# Designing a nanobody against an Asticcacaulis STAS/SEC14 domain-containing protein

The target is a STAS/SEC14 domain-containing protein from Asticcacaulis: MRSRLIFSIDEEQKRITVRYIGDISGNEIVTELTKHLESVGDVWLYDMTFDMRRFEGFVPFEELARLAKHWATIAQGRDVGRKVAIVSNDPLVLARANAYSIEFPTRSFRIFQDMADADLWLDGELTESAAKLVS

The starting nanobody, numbered sequentially along the chain, is: QVQLQESGGGLVQAGGSLRLSCAASGSTSSIEAVGWYRQAPGKEREQVAGILSDGSTGYADSVKGRFTISRDNDTVYLQMNSLKPEDTAVYYCAAALYSSSRSYSGFEYWGQGTQVTVSS

Here is the predicted structure of the unmutated complex.
Amino acid sequence: MRSRLIFSIDEEQKRITVRYIGDISGNEIVTELTKHLESVGDVWLYDMTFDMRRFEGFVPFEELARLAKHWATIAQGRDVGRKVAIVSNDPLVLARANAYSIEFPTRSFRIFQDMADADLWLDGELTESAAKLVS
Amino acid sequence: QVQLQESGGGLVQAGGSLRLSCAASGSTSSIEAVGWYRQAPGKEREQVAGILSDGSTGYADSVKGRFTISRDNDTVYLQMNSLKPEDTAVYYCAAALYSSSRSYSGFEYWGQGTQVTVSS
Repeated sequence: MRSRLIFSIDEEQKRITVRYIGDISGNEIVTELTKHLESVGDVWLYDMTFDMRRFEGFVPFEELARLAKHWATIAQGRDVGRKVAIVSNDPLVLARANAYSIEFPTRSFRIFQDMADADLWLDGELTESAAKLVS
Repeated sequence: QVQLQESGGGLVQAGGSLRLSCAASGSTSSIEAVGWYRQAPGKEREQVAGILSDGSTGYADSVKGRFTISRDNDTVYLQMNSLKPEDTAVYYCAAALYSSSRSYSGFEYWGQGTQVTVSS
């Protein structure tokens, strides 16, 4: 079965979920993600969940930086404080946590092991750690 | 262009320690990440630890506090302490490259594996 990204959009709650399946390449991830994000009106108002639990690949830092450049063009800084949940048990996703905040400085990032905790955080039912974001 | 060779596996009693080594050769400056994986018979392969080229590390919950990944030059180590019978598996190291070709995803290069057996 082919590796892919699966997009799901909730326009009412302003949420996008992106699910990674298989070992899809970093180049294809950034290309496809940019394409879909450009097709969504007012996309900078959305919170996002990146479900990487079925991801078998690795995204090179160079591709993460390329995505950040594309996002800066799309959002133009209008996305301050919008949340990004990353759902993964992959040790290398955990190792990269600080890079997400550096490359996307206007958004709030947290990494979770399951979707339920990510959903609670997006709902405002888990307290954000402002001290972790400052430090 | 990268070759990986594991060593350090063996038989050890529960509570014991082993240190695995993953020696990289070839175009080693192109390596962005090294991961340690394990696969027990009849189970899916799982990643237990990873290290990025900047030295950042991460661990699976099942091994946190017991396993430590580190790097010295072109060799990546996995120190395994307080070993349990459920740690019994073939352990593999794998490398992901900085990729300008954009044609590869995930871990391109894998070692042959080293058996770790933890007896009760």

Every structure and binding outcome described here is predicted by computation, not measured.

1. What does p.Gly58Asn do in the nanobody's CDR2, where the glycine brushes the target's Pro91 and Ala95? The mutant is expected to be a far weaker binder than the parent sequence (the best design so far) and is discarded. It has no reliably predicted binding position, perhaps because a side chain does not fit so near the target's helix.

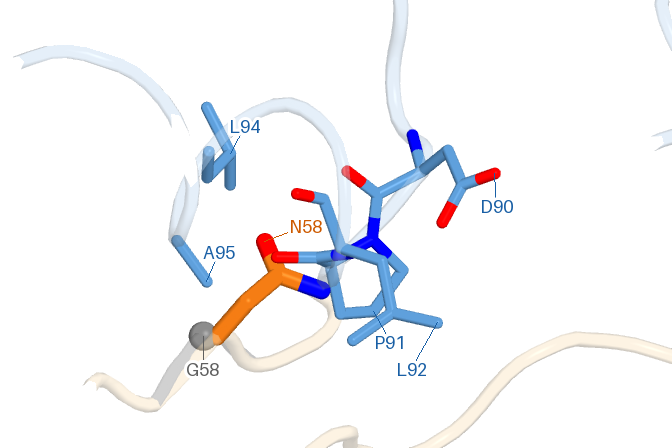
The p.Gly58Asn mutant is laid onto the parent's pose, with the old residue gray, the new one orange, and target Asp90, Pro91, Leu92, Leu94 and Ala95 blue. Throughout, dashed lines are the polar contacts of just the one model drawn; the text counts only contacts that most of the models share.

2. How do p.Gly50Gln and p.Gly106Val fare, when CDR2's Gly50 lightly touches target Pro91 and Leu92, and CDR3's Gly106 skims target Glu56, Gly57 and Phe58? The pair is expected to reduce affinity greatly and is dropped. No convincing complex emerges. Either side chain could crowd the interface or distort a backbone that needs glycine.

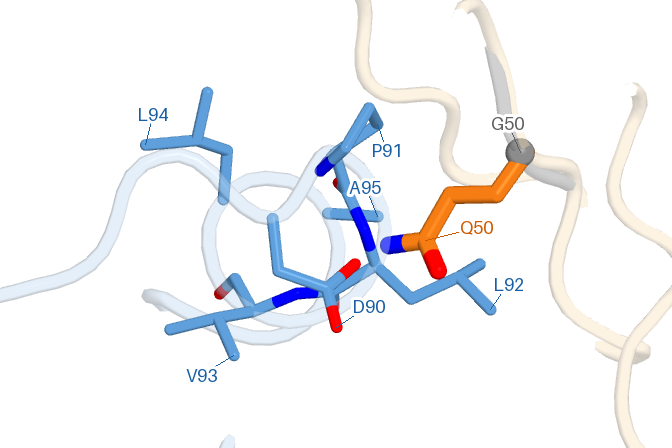
The p.Gly50Gln mutation is overlaid on the parent's pose beside target residues Asp90 to Ala95.

3. What follows from p.Leu97Pro and p.Tyr104Phe, at CDR3 positions that graze target Pro60 and Ser25, respectively? This mutant is expected to be a stronger binder and becomes the parent sequence. The same faint contacts remain, so they do not explain the gain. Proline may steady the loop, but its effect cannot be separated from the phenylalanine's.

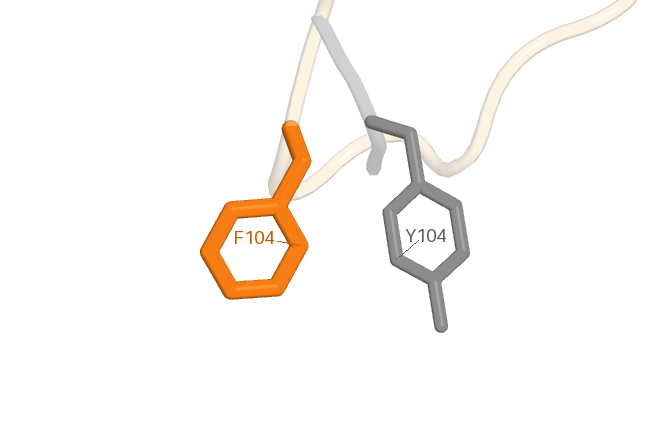
The p.Tyr104Phe site is shown, with no target residue near enough to draw.

4. Binder Gly58 now borders target Pro91, Leu94 and Ala95, while CDR3's Tyr98 brushes target Pro60 and Glu62. What happens with p.Gly58Thr and p.Tyr98Ser? They are expected to reduce affinity sharply, so the parent sequence stays. The mutant cannot be placed with confidence. Crowding at position 58 is again plausible, although losing the tyrosine may contribute.

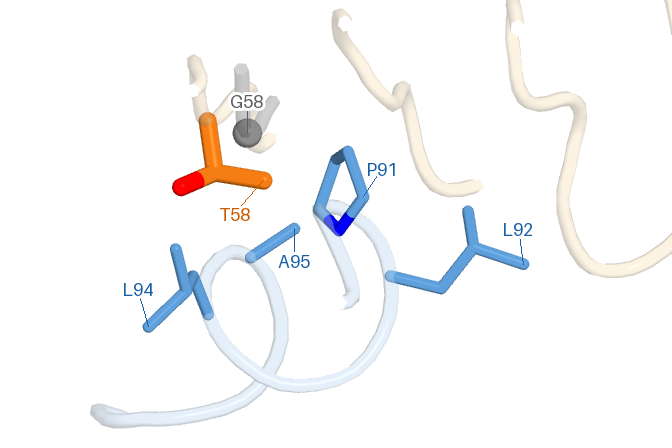
The p.Gly58Thr mutation appears with target Pro91, Leu92, Leu94 and Ala95.

5. CDR1's Glu32 rests against target Phe58, Pro60 and Phe61, hydrogen-bonds to that Phe61's backbone and forms a salt bridge with target Arg96. CDR2's Thr57 just reaches target Leu94 and Ala95. What comes of p.Glu32Trp with p.Thr57Val? The mutant is expected to be a much weaker binder and is set aside. No dependable pose is found. A likely reason is that tryptophan can replace neither the carboxylate's charge nor its role as a hydrogen-bond acceptor, though the valine is not tested alone.

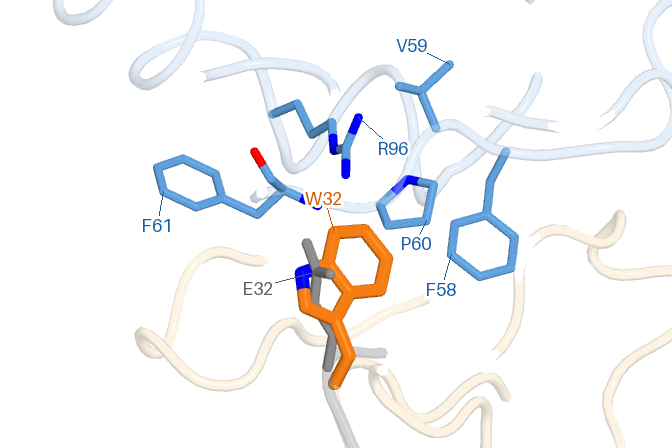
The p.Glu32Trp mutation is shown with target Phe58, Val59, Pro60, Phe61 and Arg96.

6. What if p.Glu32Gly replaces that same glutamate, alongside p.Pro97Lys, p.Ser100Arg and p.Gly106Arg in CDR3? Binder Pro97 and Ser100 graze target Pro60, and binder Gly106 skims target Gly57 and Phe58. The combination is expected to reduce affinity greatly and is not kept. The nanobody sits differently: positions 32, 97 and 100 make no lasting contact, and its Arg106 only brushes target Ala97 and Asn98. Losing the glutamate while adding three long, positive side chains probably disfavors the earlier arrangement.

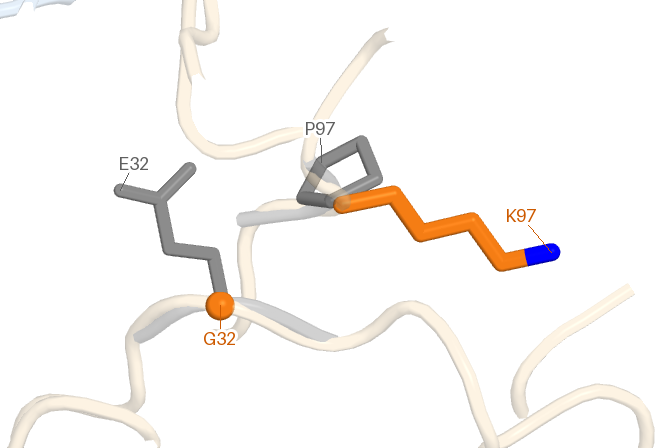
The p.Glu32Gly and p.Pro97Lys sites appear with the old binder laid onto the new pose and no target residue close enough to draw.

7. How does the design respond to p.Tyr59Ser and p.Phe104Tyr, given that CDR2's Tyr59 lightly touches target Pro91 and Leu94, and binder Phe104 grazes target Ser25? Affinity is expected to stay about the same, and the parent sequence is retained. The light contacts persist, and binder Arg102 comes to rest against target Asn27. Both mutated positions seem tolerant, unless their effects cancel.

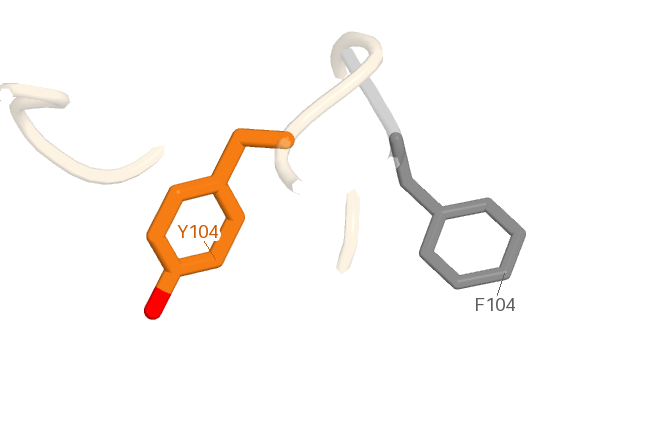
The p.Phe104Tyr site is shown, with no target residue within drawing distance.

8. CDR3's Ser105 hydrogen-bonds to the backbone of target Asp23 and lies against target Ser25. CDR2's Ile51 just reaches target Leu92, and binder Pro97 and Ser100 graze target Pro60. What do p.Ile51Phe, p.Pro97Val, p.Ser100Leu and p.Ser105Tyr do together? The mutant is expected to be a far weaker binder and is discarded. Its placement is uncertain. Tyrosine may be too bulky for the serine's site, but any of the four mutations could be responsible.

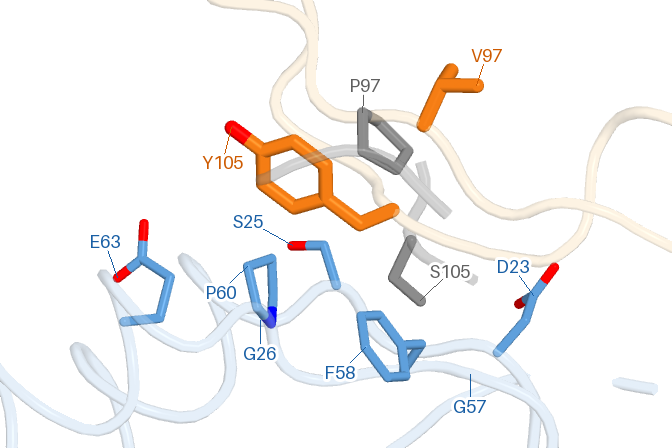
The p.Ser105Tyr and p.Pro97Val mutations appear with target Asp23, Ser25, Gly26, Gly57, Phe58, Pro60 and Glu63.

9. CDR3's Arg102 forms salt bridges with target Glu62 and Glu63 in the starting design, but holds no consistent contact in the parent sequence. What does p.Arg102Ile do? It is expected to reduce affinity, so arginine stays. Isoleucine makes only glancing contact with target Ser25 and Asn27. The positive charge may help near this acidic patch even without a fixed partner.

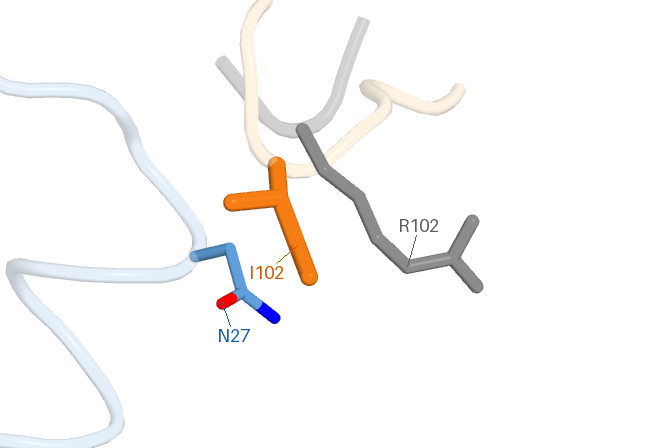
The p.Arg102Ile mutation is shown beside target Asn27.

10. What about p.Pro97Met with p.Tyr98Ile, where both old residues brush target Pro60 and the tyrosine also reaches target Glu62? This mutant is expected to be a weaker binder and is dropped. Methionine keeps the faint touch on Pro60, while isoleucine makes no steady contact. The cost could lie in a looser loop, the lost tyrosine contacts, or both.

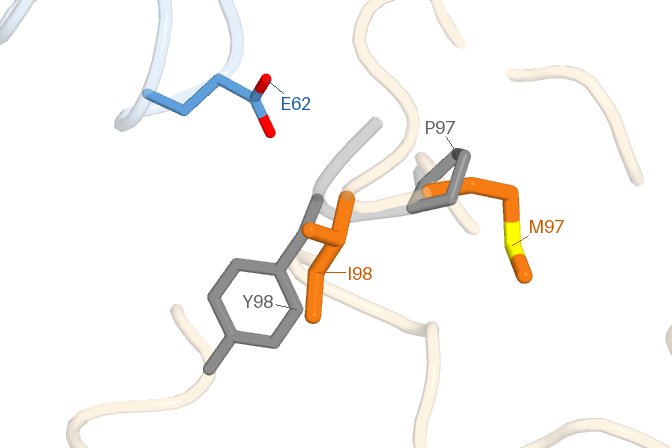
The p.Tyr98Ile and p.Pro97Met mutations appear with target Glu62.

11. Binder Ile51 has only marginal contact with target Leu92, so what is the effect of p.Ile51Ser? It is expected to reduce affinity and is not carried forward. Serine touches Leu92 just as lightly, leaving the loss unexplained by contacts. Isoleucine may instead support CDR2 through hydrophobic packing within the nanobody.

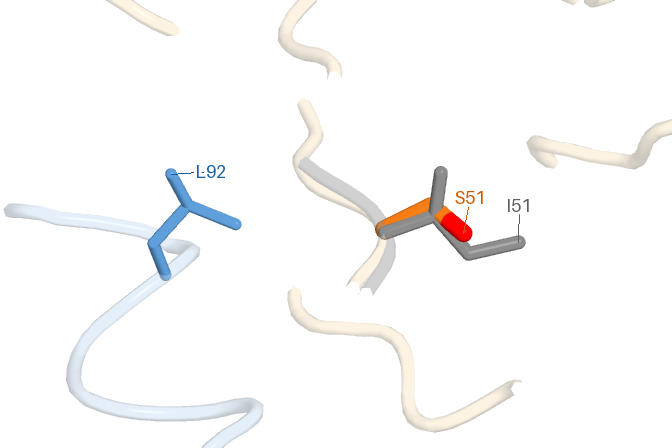
The p.Ile51Ser mutation is shown beside target Leu92.

12. How does p.Pro97Asp fare, replacing the proline that grazes target Pro60? The mutant is expected to be a weaker binder, so proline remains. Aspartate finds no lasting partner. It may loosen the loop, and its negative charge may suit the region around target Glu62 and Glu63 poorly.

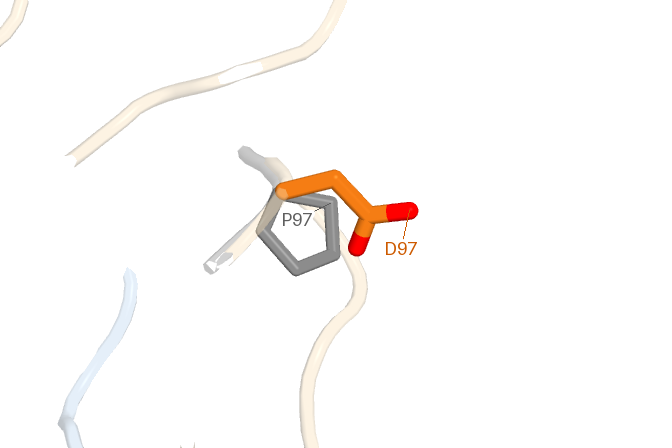
The p.Pro97Asp site appears with no target residue close enough to include.

13. What results from p.Tyr98Phe and p.Ser105Phe, when the tyrosine brushes target Pro60 and Glu62, and the serine bonds to target Asp23's backbone and rests on target Ser25? The pair is expected to reduce affinity greatly and is rejected. Binder Phe98 skims target Pro60, Phe61 and Glu62, while binder Phe105 lies against target Asp23 without the hydrogen bond. Trading that bond for bulk is a plausible cause, although neither mutation is isolated.

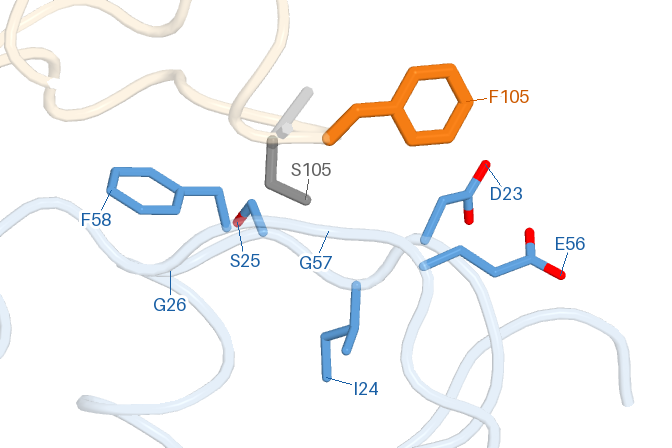
The p.Ser105Phe mutation is shown with target Asp23 to Gly26 and Glu56 to Phe58.

14. Binder Gly58 borders target Pro91, Leu94 and Ala95, and CDR3's Ala96 sits against target Phe58. What do p.Gly58Ser and p.Ala96Val bring? The mutant is expected to be a much weaker binder, leaving the parent sequence in place. No trustworthy pose is predicted, which suggests that at least one site has no room for even a modest enlargement.

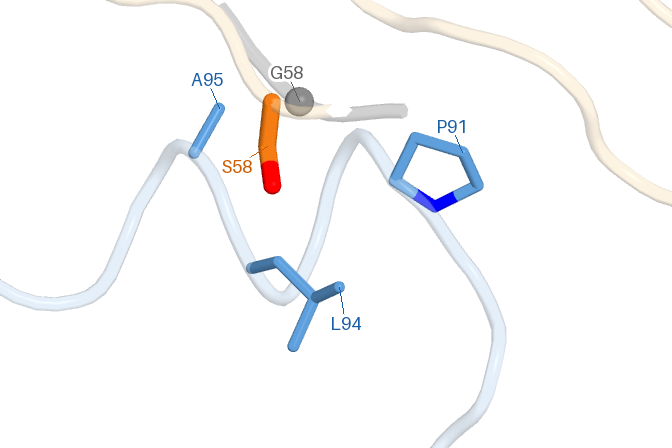
The p.Gly58Ser mutation appears with target Pro91, Leu94 and Ala95.

15. What happens when p.Tyr98Lys replaces the tyrosine that brushes target Pro60 and Glu62? The mutation is expected to enhance affinity and joins the parent sequence. Lysine touches the same two residues lightly. No salt bridge is seen, but general attraction to the target's Glu62 and Glu63 could explain the gain.

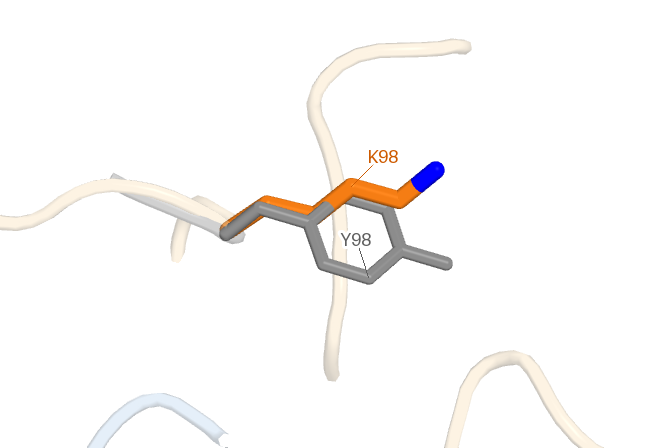
The p.Tyr98Lys site is shown, with no target residue near enough to draw.

16. CDR1's Val34 grazes target Leu92. In CDR3, Phe107 rests against that leucine, Phe104 brushes target Ser25, and Glu108 has no steady contact. How do p.Val34Ile, p.Phe104Tyr, p.Phe107Ile and p.Glu108Ala fare together? The mutant is expected to be a stronger binder, and all four are kept. Binder Ile107 now sits against target Phe58 instead of Leu92, and binder Leu52 also loses its packing on Leu92. Binder Ile34 still grazes that leucine, Tyr104 skims target Asp23 and Ser25, and Ala108 remains without a partner. Better hydrophobic fit or less negative charge may help, but no single mutation can be credited.

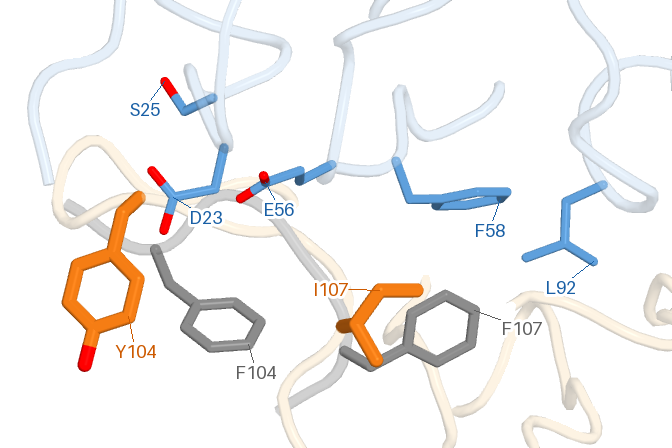
The p.Phe107Ile and p.Phe104Tyr mutations appear with target Asp23, Ser25, Glu56, Phe58 and Leu92.

This last mutant is the best overall and is expected to be a far stronger binder than the starting nanobody. It carries p.Val34Ile, p.Leu97Pro, p.Tyr98Lys, p.Phe107Ile and p.Glu108Ala, with position 104 back to tyrosine: QVQLQESGGGLVQAGGSLRLSCAASGSTSSIEAIGWYRQAPGKEREQVAGILSDGSTGYADSVKGRFTISRDNDTVYLQMNSLKPEDTAVYYCAAAPKSSSRSYSGIAYWGQGTQVTVSS

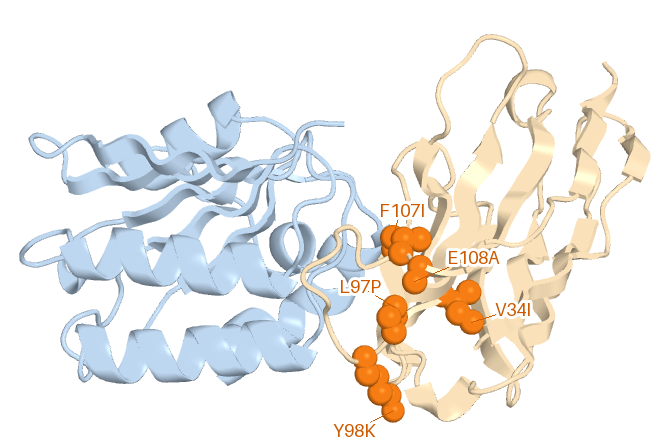
The final complex shows the target in pale blue and the binder in pale orange, with side chains that differ from the start as orange spheres.

The predictions favor a binder that covers target Phe58 with aliphatic side chains, here Ala33, Leu52, Ala96 and Ile107. They also favor glutamate at binder position 32, to engage target Arg96 and the Phe61 backbone, and a small serine at 105, whose backbone bonds to that of target Asp23 in the final complex. Around this core, binder Gln47 rests against target Asp90 and Pro91, and binder Ser56 against target Ala95. Binder Asp61, Lys64 and Ser100 hydrogen-bond to target Gln113, the Ser135 backbone and Glu63, respectively.

Elsewhere in the binder, the predictions favor isoleucine at 51, proline at 97, and positive side chains at 98 and 102. They argue against aspartate at 97 and, on the evidence of combined mutations, against replacing Glu32, placing an aromatic ring at 105, or enlarging Gly50, Ala96 or Gly106. Binder position 58 is best left as glycine, since every mutant that alters it is expected to be a far weaker binder.